Designing an antibody against a RelE/ParE family toxin

Our target is a RelE/ParE family toxin from Rhodospirillales, the toxic partner in a type II toxin-antitoxin system. The site is a face built mainly from two helices, with an N-terminal strand alongside, and it mixes charged, polar and hydrophobic side chains.

Here is the target sequence: MRITFSPAAQTDLEEIGDAIASDNPSRAISFIQEIRQHCDAIVTAPRAAPERNDLAPGLRMLVHGNYLIFYRILDREIRIERVLHGARNILALLG

And here is the antibody Fv we start from: VH: EVQLVESGGGLVQPGGSLRLSCAASGFTLSDYYMHWVRQAPGKGLEWVAKILASAGRTYYADSVKGRFTISADTSKNTAYLQMNSLRAEDTAVYYCSREDPYLLSFYLDYWGQGTLVTVSS VL: DIQMTQSPSSLSASVGDRVTITCRASQDIYNYLAWYQQKPGKAPKLLIYSADRLQSGVPSRFSGSRSGTDFTLTISSLQPEDFATYYCQQGSFFGPYTFGQGTKVEIK

Folding the sequences together gives this model.
């Protein structure tokens, strides 16, 4: 089972990384590495994270610091759907 | 079958300009990061730039920022490298290559055969 | 910027030898490390991605490993077609991508 990142998740990471890089380019790089490493851990227990069917069918959520990682379990992959700062209007952004 | 074919290399004087093309077949170019990587004669590999055309995102090595522009024409399934203000140290074989953006793994799975750019007086 | 220090710069070996090439990253790069083979006058060819994953169509005598910031490419039994230059490469979401200096493997 492999990890993939949706187009929206990539845009999320780019926006987060750009904001970090304005003050700390090195931290923008390490943040993306941390997210990818956290997502790799999903493979060991894909169904351990809480379901958020209230937001969208089949969606699961992980916490990474001040960020939320949303993913789905698909046939041969775990797809990361979004990476969002926890202070944002999550419902509006997942719509 | 994935194929990448570079063209547009040649001899140019310092300060001159050249445009390289990378024609892609066997995949939709705009869904992948397309890269340029160069290799000076007898030297190692140096990354130049990448583009994800579907997202309109470009990134450049510091050595070429402000002088080179990577672009794509999705209707022709072709990436380009516009090289301006060329210097002797830009002399190299220029390869195009691709990266699957959905894997977030940062490796180049297919490469073209390269096109030679010589910057000389 | 992340520096990739590759060693050795060259080595001589015989067919059947076990060959080991090392790459060290100047900082943690997780498993974002690839290995490429390049023969004279040819484009590089991907061998290993994500530090230890073998690319489709690459012989199983090639393997990769990671220990912290140290990465190793191993050829378990060198074949005549394996005489080439090998490069490691790291990458990041925003760039830059950085290659090691290369290791030339020559016939003894």
């Amino acid at each position: 089972m492999r990890i993939t990142f949706s187009p929206a998740a990539q845009t999320d990471l780019e926006e987060i990384g750009d904001a970090i890089a304005s003050d700390n380019p090195s931290r923008a790089i390490s943040f993306i590495q941390e997210i990818r490493q956290h997502c790799d851990a999903i493979v060991t227990a894909p169904r351990a994270a809480p379901e958020r069917n209230d937001l969208a069918p089949g969606l699961r959520m992980l916490v990474h610091g001040n960020y939320l990682i949303f993913y789905r379990i698909l046939d041969r992959e775990i797809r990361i759907e979004r990476v969002l700062h926890g202070a944002r209007n999550i419902l509006a952004l997942l719509g | 079958e994935v194929q990448l074919v570079e063209s547009g290399g040649g001899l140019v004087q310092p300060g001159g300009s050249l445009r390289l093309s990378c024609a892609a077949s066997g995949f939709t170019l705009s869904d992948y990061y397309m890269h340029w990587v160069r290799q000076a004669p007898g030297k190692g590999l140096e990354w130049v730039a990448k583009i994800l055309a579907s997202a309109g995102r470009t990134y450049y090595a510091d050595s070429v920022k402000g002088r080179f522009t990577i672009s794509a024409d999705t209707s022709k399934n072709t990436a380009y490298l516009q090289m301006n203000s060329l210097r002797a140290e830009d002399t190299a074989v220029y390869y195009c290559s691709r990266e699957d953006p959905y894997l977030l793994s940062f490796y180049l799975d297919y490469w073209g055969q390269g096109t030679l750019v010589t910057v000389s007086s | 910027d992340i520096q990739m220090t590759q060693s050795p710069s060259s080595l001589s070996a015989s067919v059947g030898d076990r060959v080991t090439i090392t790459c060290r990253a100047s900082q943690d790069i997780y498993n974002y490390l690839a290995w490429y083979q390049q023969k004279p006058g040819k484009a590089p060819k991907l061998l290993i991605y994500s530090a230890d994953r073998l690319q489709s169509g690459v012989p199983s005598r090639f393997s990769g490993s990671r220990s912290g910031t140290d990465f190793t490419l191993t050829i378990s039994s060198l074949q005549p077609e394996d005489f080439a230059t090998y490069y490691c490469q790291q990458g990041s979401f925003f760039g830059p991508y950085t290659f090691g200096q290369g290791t030339k493997v020559e016939i003894k």

Every structure and outcome you will see is a computational prediction, and none comes from an assay. Numbering runs sequentially along each chain. Antibody residues carry HC for heavy chain or LC for light chain, and residues without a tag belong to the target.

At the outset, CDR-H2 faces E14, and CDR-H3 reaches F5, Q10 and R36. CDR-L1 lies along the helix bearing Q33 and Q37, while CDR-L3 touches both helices. Each step makes a swap or two in the baseline, our best design so far, and is compared with it.

Step 1. We change F to I at LC position 93, in CDR-L3, and the swap is predicted to be neutral. The phenylalanine rests against Q10, L13, E14 and I32. Isoleucine keeps all of these but Q10, and elsewhere HC Y33 picks up a hydrogen bond to E14. A smaller hydrophobic side chain seems to serve this patch about as well as a ring. The baseline stays.

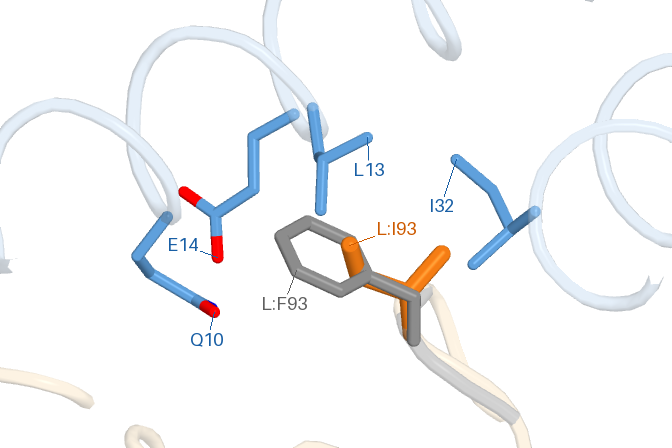
F to I at LC position 93 beside Q10, L13, E14 and I32, with the old side chain gray, the new one orange and target residues blue. Dashes in these pictures mark polar contacts in a single prediction; the description keeps to bonds found in a majority of the models.

Step 2. In CDR-H2 we swap R to N at HC position 57, and predicted affinity decreases. The arginine lies against E14 and forms a salt bridge with it. With asparagine, the antibody is modelled in a different pose, where the new residue hydrogen-bonds to the backbone of D54. That charge pair probably helps hold the original orientation, so we keep the arginine.

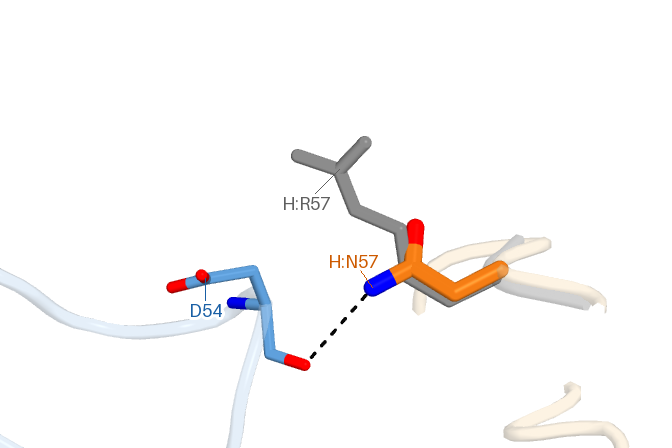
R to N at HC position 57 near D54, with the old binder laid onto the new pose.

Step 3. Next is L to Y at HC position 104, in CDR-H3, which is computed to be strongly unfavorable. The leucine nestles among F5, L13 and R36. With tyrosine, the complex cannot be placed reliably, so we have no new contacts to read. A rigid ring with a polar tip may simply be too much for this space. The leucine stays.

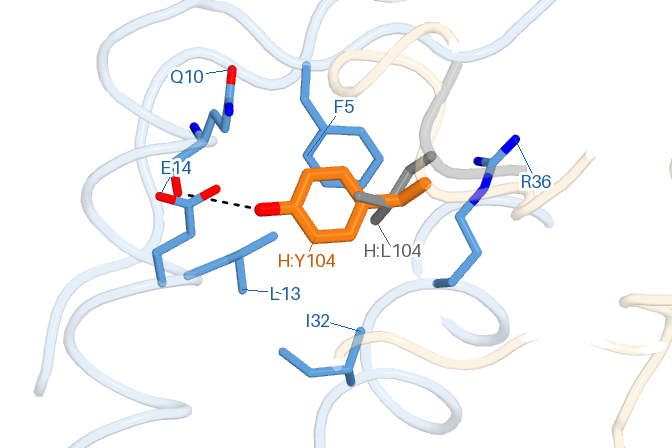
L to Y at HC position 104, shown with F5, L13, I32 and R36.

Step 4. We try Y to L at HC position 59, in CDR-H2, and predicted affinity is essentially unchanged. The tyrosine hydrogen-bonds to E14, whereas leucine makes no lasting contact with the target. Meanwhile LC F94 gains a contact with A28. The hydrogen bond looks dispensable, but nothing is won, and the baseline stands.

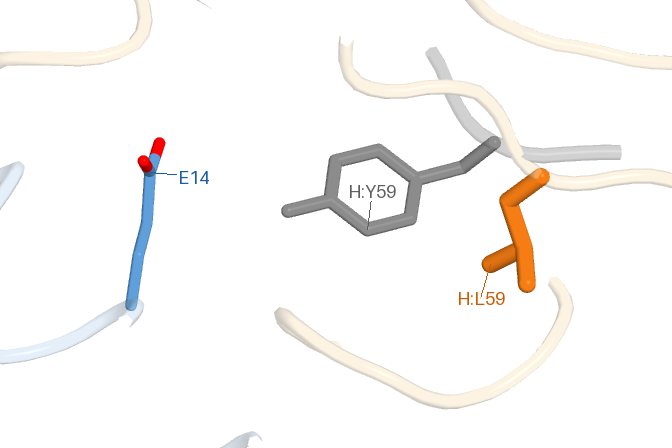
Y to L at HC position 59, shown with E14.

Step 5. Back in CDR-H3, P to E at HC position 101 is predicted to be severely deleterious. The proline's backbone hydrogen-bonds to Q10, and the glutamate variant yields no trustworthy pose. Proline may hold the loop in shape, or a new negative charge may be unwelcome near E14. We cannot tell which, and we retain the proline.

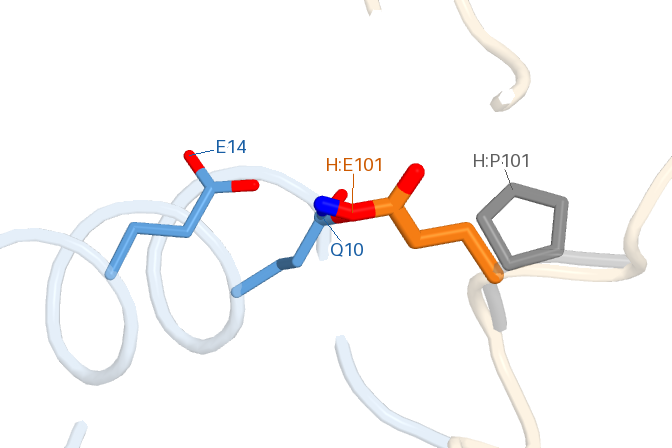
P to E at HC position 101, shown with Q10 and E14.

Step 6. Here we pair L to M at HC position 104 with F to K at LC position 93, and predicted affinity is lower. Methionine still touches F5 and L13, but trades packing on R36 for a backbone hydrogen bond to it. Lysine gives up Q10, keeps L13 and I32, and forms a salt bridge with E14. Perhaps a charge beside that hydrophobic patch costs more than the bridge repays, though the methionine could also be responsible. Neither swap is kept.

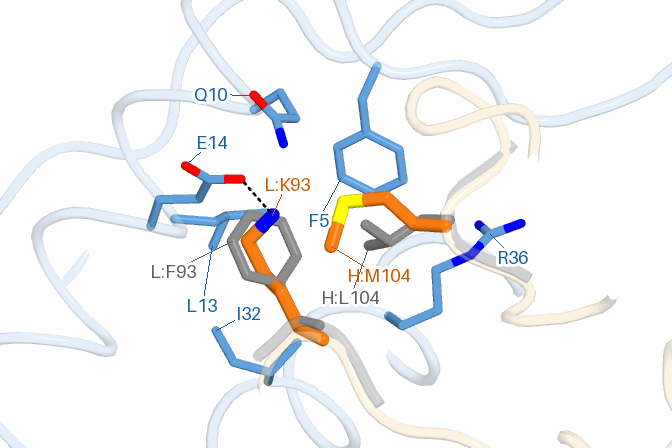
L to M at HC position 104 and F to K at LC position 93, among F5, L13, E14, I32 and R36.

Step 7. We change S to E at HC position 105, in CDR-H3, and predicted affinity increases. The serine only grazes R36. Glutamate is longer and negatively charged, and it forms salt bridges with both R2 and R36. Matching this basic part of the target is the likely source of the gain, and HC E105 joins the baseline.

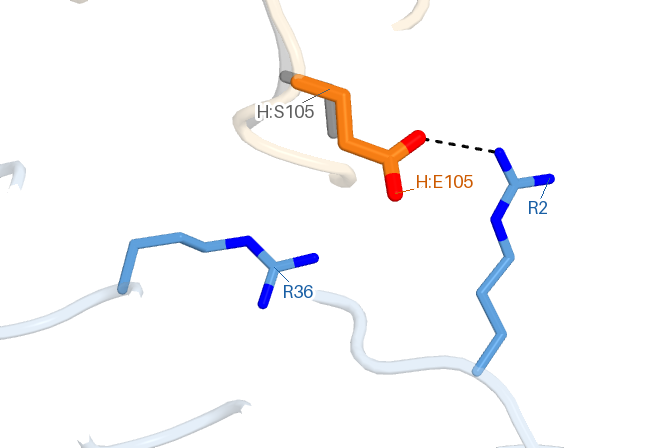
S to E at HC position 105, shown with R2 and R36.

Step 8. Now we combine L to F at HC position 103 with E to S at HC position 105, and the result is far inferior by the score. Phenylalanine keeps the leucine's contact with R2 and its backbone hydrogen bond to R36, and adds T4. Serine hydrogen-bonds to R36 but cannot replace the salt bridges. HC R57 and HC P101 also lose their hydrogen bonds to Q10. Given step 7, the missing charge probably matters, although the ring may share the blame. We discard both.

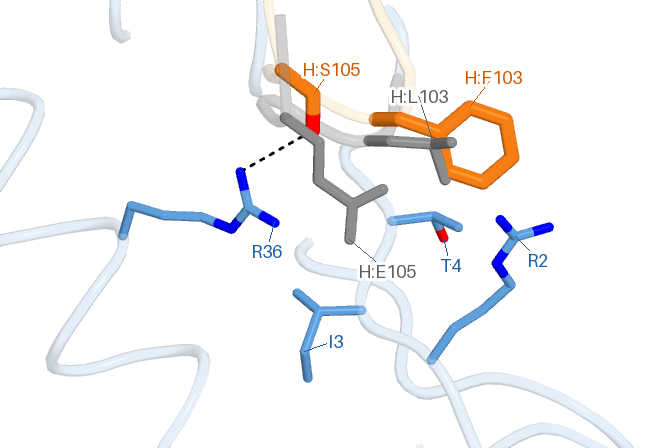
L to F at HC position 103 and E to S at HC position 105, near R2, T4 and R36.

Step 9. We make I to F at LC position 29, in CDR-L1, and F to H at LC position 93. Together they are computed to be unfavorable. LC residue 29 just brushes Q33 either way. Histidine holds on to I32 alone, losing Q10, L13 and E14. A more polar ring may cover this patch poorly, but neither swap is tested alone. The baseline is unchanged.

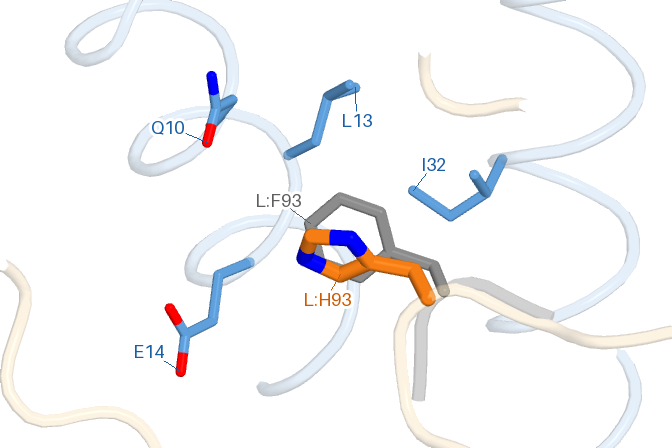
F to H at LC position 93, shown with Q10, L13, E14 and I32.

Step 10. We put L to R at HC position 52, in CDR-H2, together with F to I at LC position 93, and predicted affinity is much higher. The leucine has no consistent partner on the target. Arginine lies along Q10, hydrogen-bonds to Q10 and T11, and forms a salt bridge with E14. Isoleucine again covers L13, E14 and I32, while HC R57 and HC Y59 now engage D18. Since the isoleucine alone was neutral on an earlier baseline, the arginine probably supplies most of the gain. Both swaps go forward.

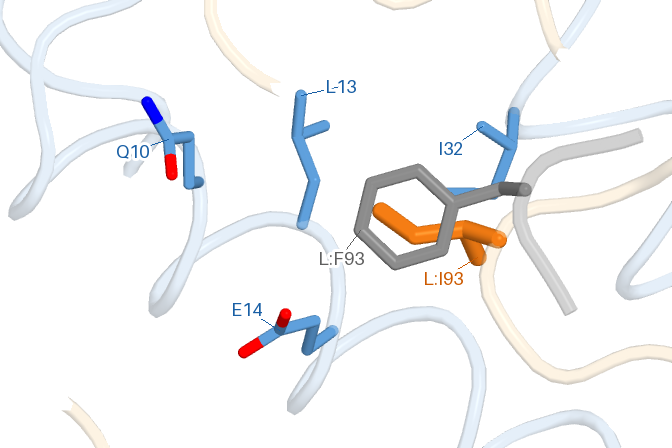
F to I at LC position 93, next to Q10, L13, E14 and I32.

Step 11. The swaps are R to Y at HC position 52 and D to Y at LC position 28, in CDR-L1. Predicted affinity decreases sharply. HC Y52 hardly reaches Q10, and the arginine's hydrogen bonds and salt bridge disappear. LC Y28 makes a backbone hydrogen bond to Q33, which the aspartate only skims. The light-chain swap clouds the comparison, but the result fits an important role for HC R52. We keep neither.

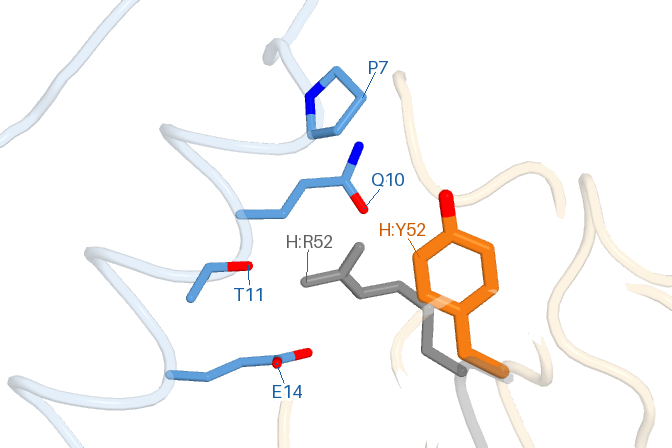
R to Y at HC position 52, shown with P7, Q10, T11 and E14.

Step 12. We change Y to F at HC position 59 and Y to A at HC position 102, in CDR-H3, and the pair is predicted to be neutral. Phenylalanine lets go of D18. Alanine loses the tyrosine's contacts with T4 and P7, yet its backbone still hydrogen-bonds to the backbone of F5. That main-chain pairing may matter more than the ring, although new contacts, such as HC L104 with I32, could be compensating. The baseline holds.

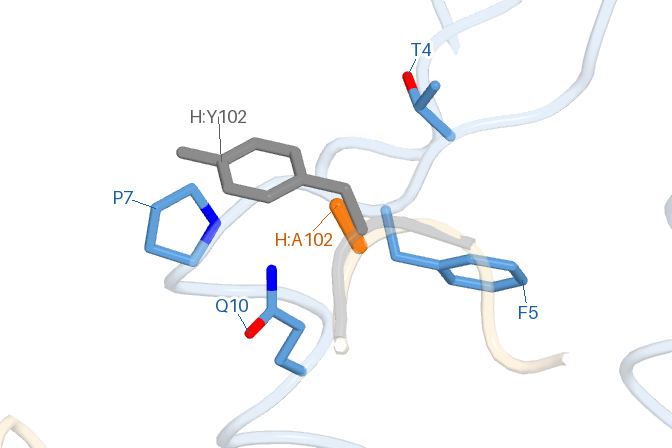
Y to A at HC position 102, shown with T4, F5, P7 and Q10.

Step 13. In CDR-L1 we swap Y to R at LC position 30 and Y to R at LC position 32, which is computed to be highly unfavorable. The tyrosines both lie against Q33 and Q37, and LC Y32 also touches R36. LC R30 retains only Q37. LC R32 forms a salt bridge with D40, but puts its positive charge close to R36. Repulsion and lost packing plausibly outweigh the bridge, and both swaps are dropped.

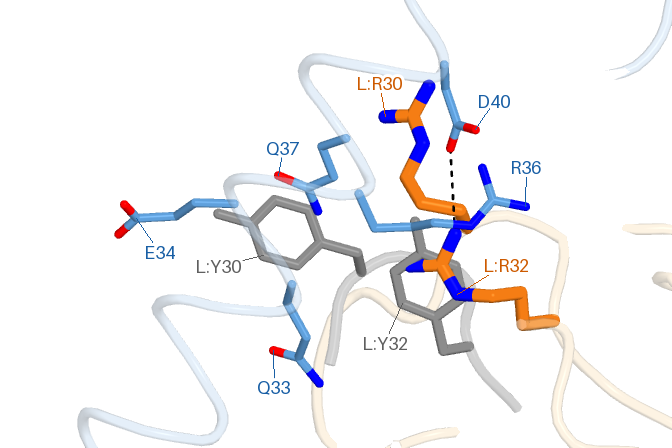
Y to R at LC positions 30 and 32, near Q33, R36, Q37 and D40.

Step 14. We try Y to Q at HC position 102 with L to F at HC position 103, and predicted affinity barely moves. Glutamine loses P7 but preserves the T4 contact and the backbone pairing with F5. Phenylalanine adds R2 and T4 while keeping the backbone hydrogen bond to R36. The ring is tolerated here, with HC E105 present, which hints that the serine was the larger problem in step 8. We stay with the baseline.

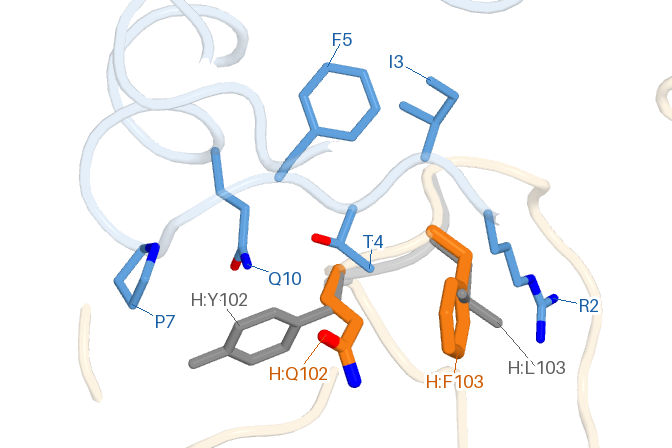
Y to Q at HC position 102 and L to F at HC position 103, beside R2, T4, F5 and P7.

Step 15. We make Y to R at HC position 33, in CDR-H1, and Y to L at LC position 30. The design is superior by the score. Arginine turns the tyrosine's hydrogen bond with E14 into a salt bridge, and leucine maintains the contacts with Q33 and Q37. LC Q27 gains contacts with S26 and I29, while HC E105 loses its bridge to R36. More positive charge at E14 is an appealing explanation, but we cannot divide the credit. Both swaps enter the baseline.

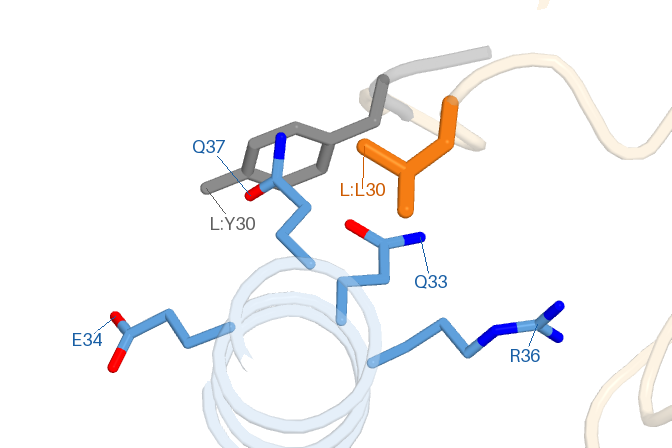
Y to L at LC position 30, shown with Q33, E34, R36 and Q37.

This is our best design overall. It carries HC R33, HC R52, HC E105, LC L30 and LC I93. Its interface is modelled with confidence, and its predicted affinity is far higher than at the start.

Its sequence is: VH: EVQLVESGGGLVQPGGSLRLSCAASGFTLSDYRMHWVRQAPGKGLEWVAKIRASAGRTYYADSVKGRFTISADTSKNTAYLQMNSLRAEDTAVYYCSREDPYLLEFYLDYWGQGTLVTVSS VL: DIQMTQSPSSLSASVGDRVTITCRASQDILNYLAWYQQKPGKAPKLLIYSADRLQSGVPSRFSGSRSGTDFTLTISSLQPEDFATYYCQQGSIFGPYTFGQGTKVEIK

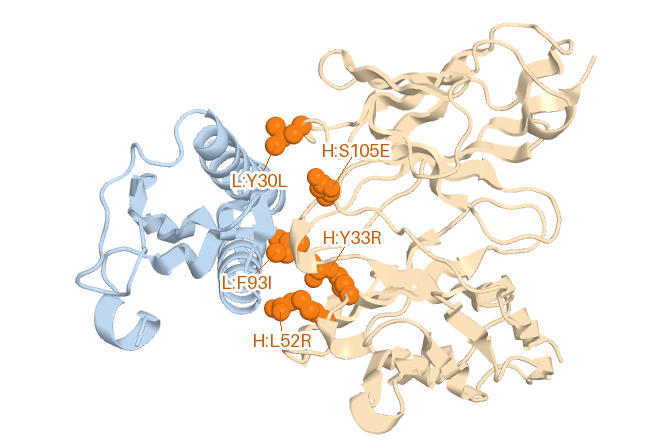
The whole final complex, with the target pale blue, the binder pale orange and side chains that differ from the start as orange spheres.

So what does this target want? Above all, the predictions favor positive charge facing E14 and D18. Arginines at HC positions 33, 52 and 57 converge on E14, with HC R52 also reaching Q10 and T11, and HC R57 reaching D18. Near R2 and R36 they favor glutamate at HC position 105, though its salt bridges do not persist in the final model.

Around F5, L13 and I32, they favor hydrophobic side chains that fit: leucine at HC position 104, and isoleucine or phenylalanine at LC position 93. Along Q33, R36 and Q37, they favor uncharged packing from LC positions 30 and 32. CDR-H3 appears to do best with HC P101 in place and its backbone bonded to F5 and R36, while HC positions 59 and 102 tolerate other side chains.

The predictions argue against tyrosine at HC position 104, glutamate at HC position 101 and losing the CDR-H2 arginines. More tentatively, since those swaps come in pairs, they discourage polar residues at LC position 93 and positive charge beside R36, even when it brings a new salt bridge.